# A nanobody against peptidyl-prolyl cis-trans isomerase B

The target is *Escherichia coli* peptidyl-prolyl cis-trans isomerase B.

Target sequence: MVTFHTNHGDIVIKTFDDKAPETVKNFLDYCREGFYNNTIFHRVINGFMIQGGGFEPGMKQKATKEPIKNEANNGLKNTRGTLAMARTQAPHSATAQFFINVVDNDFLNFSGESLQGWGYCVFAEVVDGMDVVDKIKGVATGRSGMHQDVPKEDVIIESVTVSE

Starting nanobody, numbered sequentially along the chain: EVQLVESGGGLVQAGGSLRLSCAASGFPFRFYIMYWYRQAPGKQRVVVASISISDDTIYSNSVKGRFTISRDNAKNTVYLQMNSLKPEDTAVYYCARSLAVDTDEPYHWGQGTQVTVSS

Structure prediction before any mutation:
């Protein structure tokens, strides 16, 4: 279990350790190191997803560890309330950034081992605090430098609790 | 197959206007950030404008106030209205896309449409 303590409330997350073992290990390592503390949801798109885990307030990008393999081919689907890894267009390039699906996003699912078919690896789901996610999805957004859909007032993961 | 097909380029006198179109297919258009880039002779391809899935827009300083990007999700099309054209706007104009959860710059380019602005 992981709890994001945000300035909009708590989001409680269950990881899929058996289905996405390397992805979950990577995510929990970042959580335990305090990497996500004082990070923001830097991209928020109502009707799609909320994305975080890469930036601090002021759009200050954090340095990450090595990328991990994409585990999207394990049958998990990008449905409302699931967490998946953001990445570059290279399929095996996820590091720290993640997003929470606010609707079912079937087009993000694995469909084959190609650039367009690899999809985005689901590794967790919200088990409490989806009302907090729904509040965040609707905040006012605009641009910040070259970044679009950035909350005008920061949505901050103040700290992260990992529990067994 | 992903396809981006630009059109609407041509020869125009300085001060004139053109409207570029980019017809998109092979992907769920409404979830993509859409871009216009241009490449002047002997120069690198540079971003001109972008439009997010929430219709938020960004413009380069060189075109701000003269160019307007827009999108029509029902037609899977992005547009660039180009007003007050200058000879320095002469370039091949390219349409591009990126998914919001992708952390890198766009890869997928159209074939481009030539815009030539004469003095």

All structures and binding effects here come from computation, not measurement.

## CDR2 and the target's 141–149 loop

Round 1 puts D56H in the binder's CDR2, which leaves predicted binding as it is. Asp56 hydrogen-bonds to the target's Arg143 backbone and, through its own backbone, to Gln148, whereas histidine only grazes this loop. New bonds from binder Ser52 to Gln148 may compensate. The starting design remains the template for further edits.

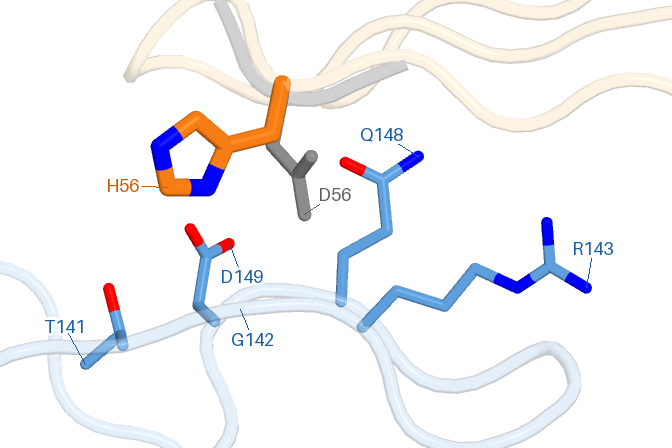
D56H near target Thr141, Arg143, Gln148 and Asp149, with the old side chain gray, the new one orange and target residues blue. Each close-up shows one of several predicted models, with close polar atoms joined by dashes; the text goes by what most predictions agree on, which may be fewer bonds.

If D56Q is made instead, in round 2, the binder is predicted to bind slightly better. Glutamine gives up the target's Arg143 but hydrogen-bonds to Thr141 and the Asp149 backbone, and rests against Gly142. A longer, neutral side chain plausibly suits a spot beside an aspartate. This becomes the template.

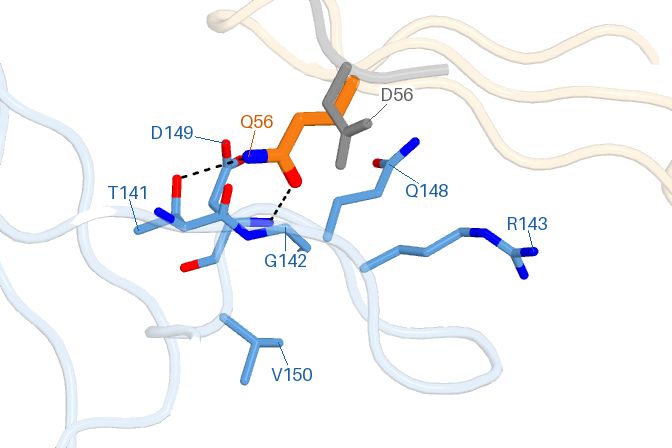
D56Q with target Thr141, Gly142, Arg143 and Asp149.

In round 3, the S52K variant is expected to bind far less tightly than the template. Lysine turns serine's hydrogen bond with target Asp149 into a salt bridge, but binder Ser54 loses that aspartate, and binder Phe31 and Ile53 come away from target Phe48. The long side chain probably costs more in fit than its charge repays.

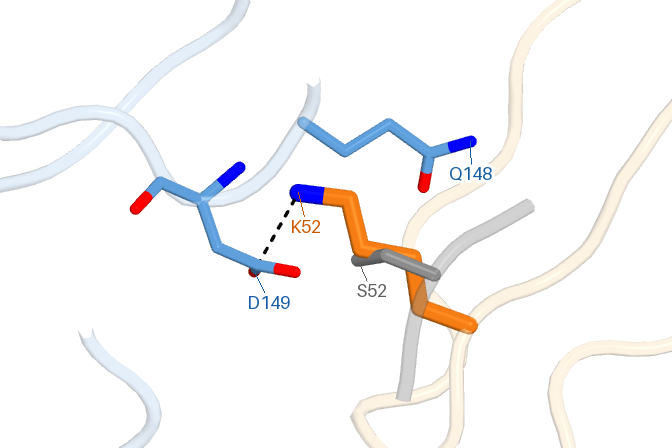
S52K beside target Gln148 and Asp149.

The I51S variant of round 4 performs worse than the template in prediction. Either side chain only brushes target Gln148, so direct contacts explain little. Position 51 usually faces a nanobody's core, where a small polar residue might leave CDR2 poorly supported.

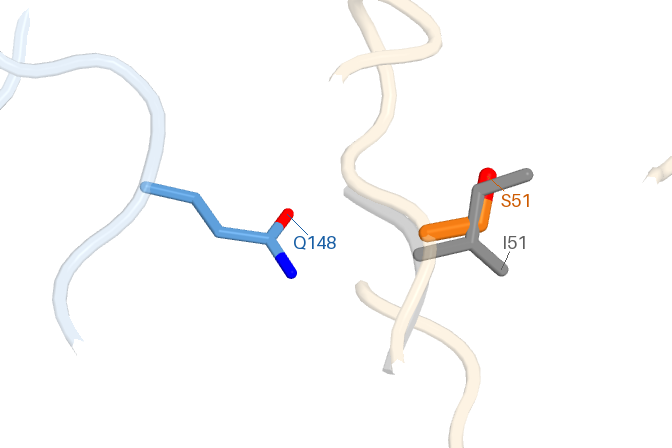
I51S near target Gln148.

## CDR3 and the neighbouring loops

Round 5 pairs V101T and D104G in CDR3, which weakens modelled binding. Val101 sits against the target's Met49, Phe99 and Tyr120; threonine trades Tyr120 for Phe48 and brings a hydroxyl into a greasy pocket. Glycine removes Asp104's hydrogen bonds to target Gln89. This round alone cannot divide the blame.

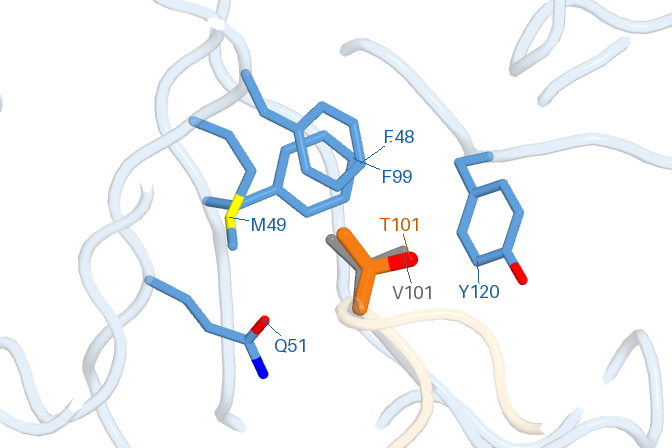
V101T among target Phe48, Met49, Phe99 and Tyr120.

If I58S is made, in round 6, the binder is expected to bind about equally well. In CDR2, Ile58 lies across the target's Arg143, Met146 and Gln148, and serine gives up most of that packing. Either it matters little, or new contacts from binder Glu1 and Gly26 to target Gln116 offset it.

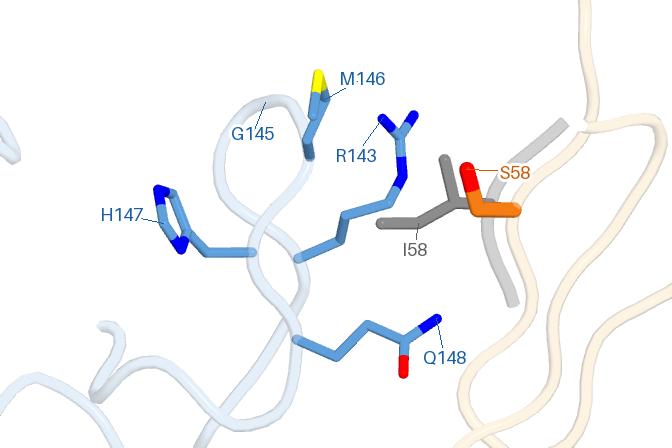
I58S with target Arg143, Met146 and Gln148.

In round 7, the variant with T103Q and E105K is predicted to bind less tightly than the template. Gln103 keeps the backbone pairing with target Arg87 but loses threonine's additional bonds to the Arg87 and Thr88 backbones. Meanwhile, binder positions 102, 104 and 105 all lose contacts with target Gln89. Either edit could be responsible.

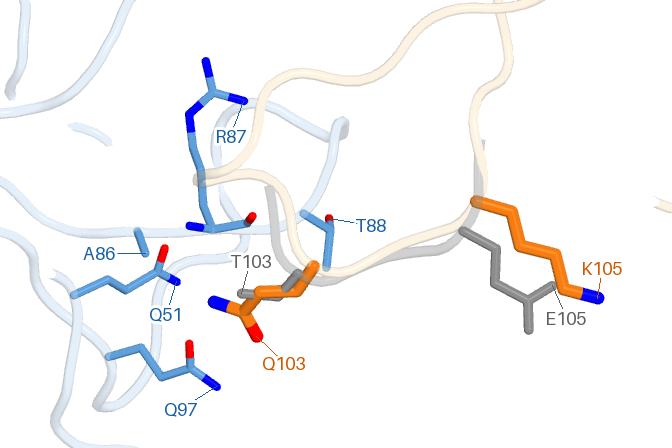
T103Q and E105K, with target Ala86, Arg87, Thr88 and Gln97.

Round 8's variant, Q56D with T103I, performs worse than the template in the model. Aspartate gives back glutamine's bonds to target Thr141, undoing a small gain. Ile103 still lies against the target's Arg87 and Thr88 but has no hydroxyl to offer their backbones. Its own cost is not isolated.

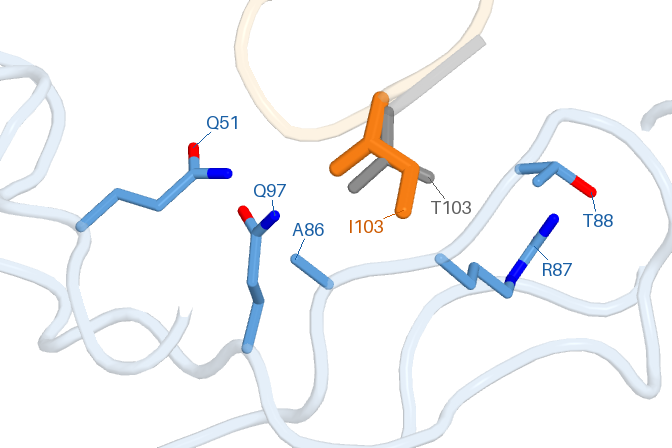
T103I beside target Ala86, Arg87 and Thr88.

Round 9 combines F31Y and Q56N, leaving predicted binding about the same. In CDR1, Tyr31 keeps target Phe107 but loses Phe48. The shorter Asn56 no longer reaches target Thr141, though it hydrogen-bonds to Asp149. New packing elsewhere, including binder Val47 against target Met146, may balance these losses. The template still carries only D56Q.

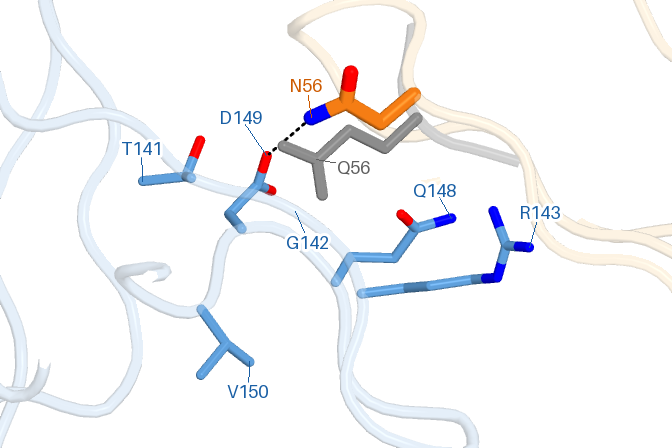
Q56N with target Thr141, Gln148 and Asp149.

If I53V and D104G are made together, in round 10, the binder is predicted to bind better. In CDR2, the smaller Val53 keeps target Ile45 and releases Phe48, while Gly104 again drops the bonds to target Gln89. The backbone of binder Val101 and Asp102 now hydrogen-bonds to the target's Gln51 and Arg43, respectively, so CDR3 may be seated better.

Neither edit can take sole credit, and both enter the template. Since D104G is tolerated here, V101T becomes the likelier culprit in round 5.

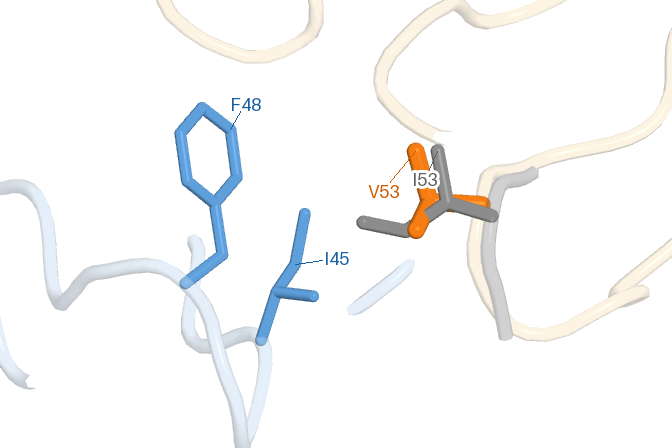
I53V beside target Ile45 and Phe48.

## The tip and base of CDR3

In round 11, the T103H variant is computed to bind about as tightly as the template. Histidine loses the bond to target Thr88 but preserves the backbone pairing with Arg87 and the packing against Arg87 and Gln97. Threonine's hydroxyl thus seems dispensable here, which cautions against blaming its loss for rounds 7 and 8.

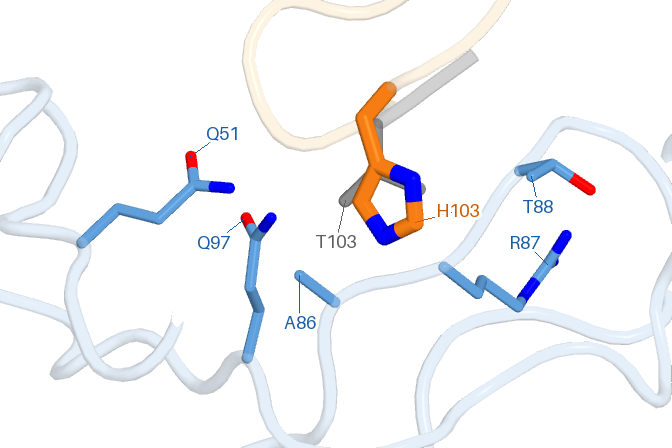
T103H with target Arg87, Thr88 and Gln97.

The R97H variant of round 12 performs on par with the template in prediction. At the base of CDR3, Arg97 hydrogen-bonds to target Gln116, while histidine finds no lasting partner. That bond appears to be worth little, and the template is unchanged.

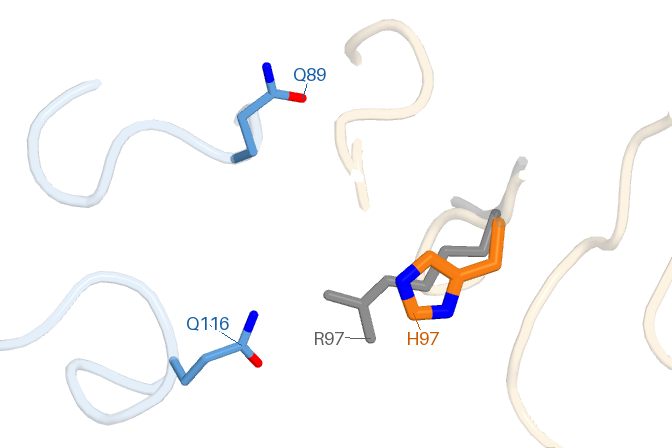
R97H near target Gln89 and Gln116.

Round 13 places S98T next door, slightly strengthening predicted binding. Neither residue stays in contact with the target, and binder Tyr107 even loses its packing against target Leu115, so the contacts do not explain the gain. A branched side chain might steady the loop. The template takes on S98T.

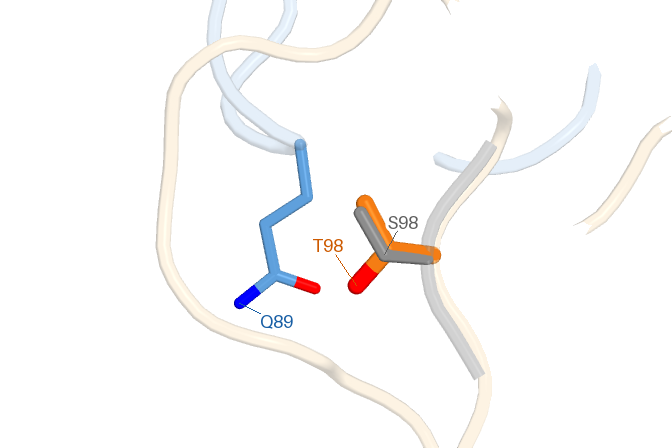
S98T near target Gln89.

## The hydrophobic pocket and its flanks

If S54R and V101F are made, in round 14, the binder is expected to bind far worse. Arg54 replaces serine's hydrogen bond to target Asp149 with a salt bridge and reaches Thr141, while binder Ser52 and Gln56 lose their respective bonds to those residues. Phe101 keeps valine's pocket contacts and adds packing against target Gln51 and Leu108. Crowding at either site could outweigh the added contacts.

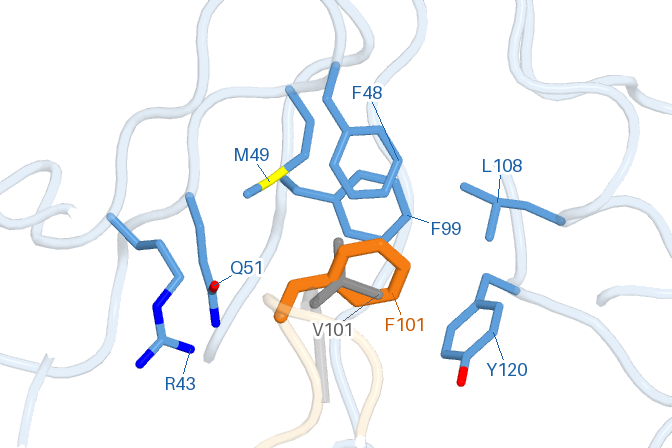
V101F among target Phe48, Met49, Gln51, Phe99, Leu108 and Tyr120.

In round 15, the variant with Q56N alone is predicted to bind less tightly than the template. One methylene shorter, asparagine retains only the backbone bond to target Gln148, losing Thr141, Gly142 and Asp149. Reach seems to matter, though in round 9, with different accompanying residues, asparagine finds Asp149 and there is no net cost.

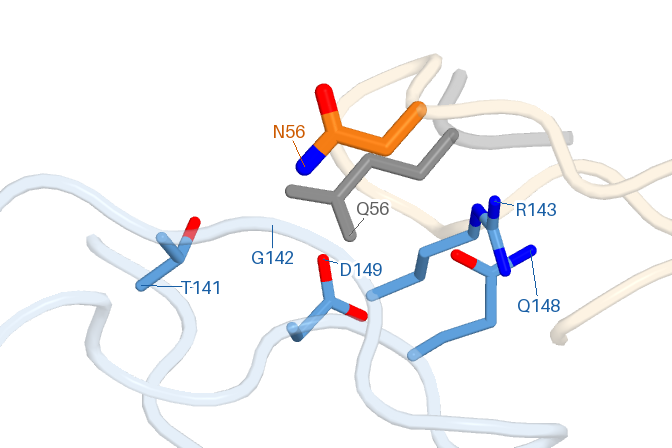
Q56N with target Thr141, Gly142, Gln148 and Asp149.

Round 16's L99V variant performs worse than the template in the model. Both side chains touch the target's Phe107 and Tyr120, but with valine, binder Val101 loses its bond to target Gln51, and binder Asp102 its bond to Tyr120. The shorter side chain may keep its partners only by shifting CDR3.

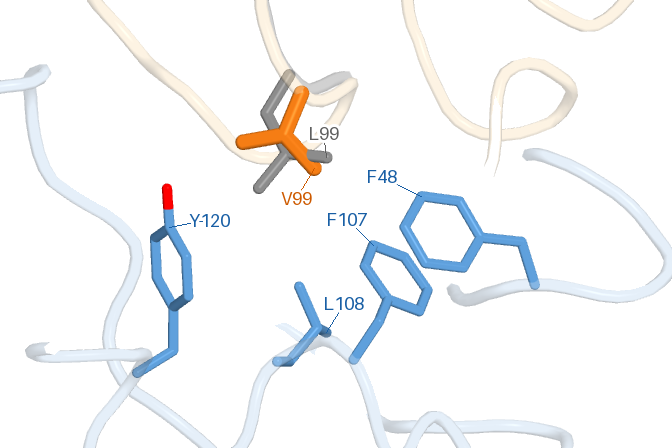
L99V beside target Phe107, Leu108 and Tyr120.

## The interface as a whole

The best design comes from round 13 and carries I53V, D56Q, S98T and D104G. It is predicted to bind far better than the start, and its interface is modelled with confidence.

Its sequence: EVQLVESGGGLVQAGGSLRLSCAASGFPFRFYIMYWYRQAPGKQRVVVASISVSDQTIYSNSVKGRFTISRDNAKNTVYLQMNSLKPEDTAVYYCARTLAVDTGEPYHWGQGTQVTVSS

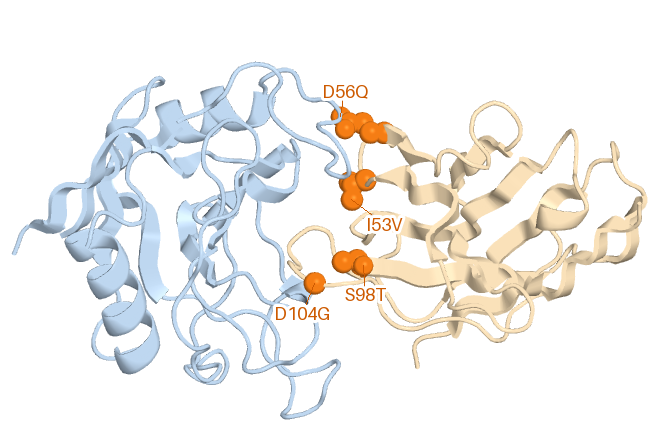
The whole complex, with the target pale blue, the binder pale orange and side chains that differ from the start as orange spheres.

The predictions favor a CDR3 with a compact, nonpolar valine at 101, in the pocket formed by the target's Phe48, Met49, Phe99 and Tyr120, and leucine at 99 against Phe107 and Tyr120. The backbone of binder residues 100–103 bonds to target Arg43, Gln51 and Arg87. Binder position 103 accepts threonine or histidine, 98 slightly prefers threonine, and glycine at 104 does well alongside Val53. In CDR1, Pro28 and Phe31 cover target Phe107.

In CDR2, they favor small serines at 52 and 54 facing target Asp149, glutamine at 56 reaching target Thr141, and isoleucine retained at 51. Binder positions 58 and 97 look more forgiving. They argue against shortening Leu99 or putting lysine at 52, even for a salt bridge, and, on the weaker evidence of paired edits, against arginine at 54 and polar or bulky residues at 101.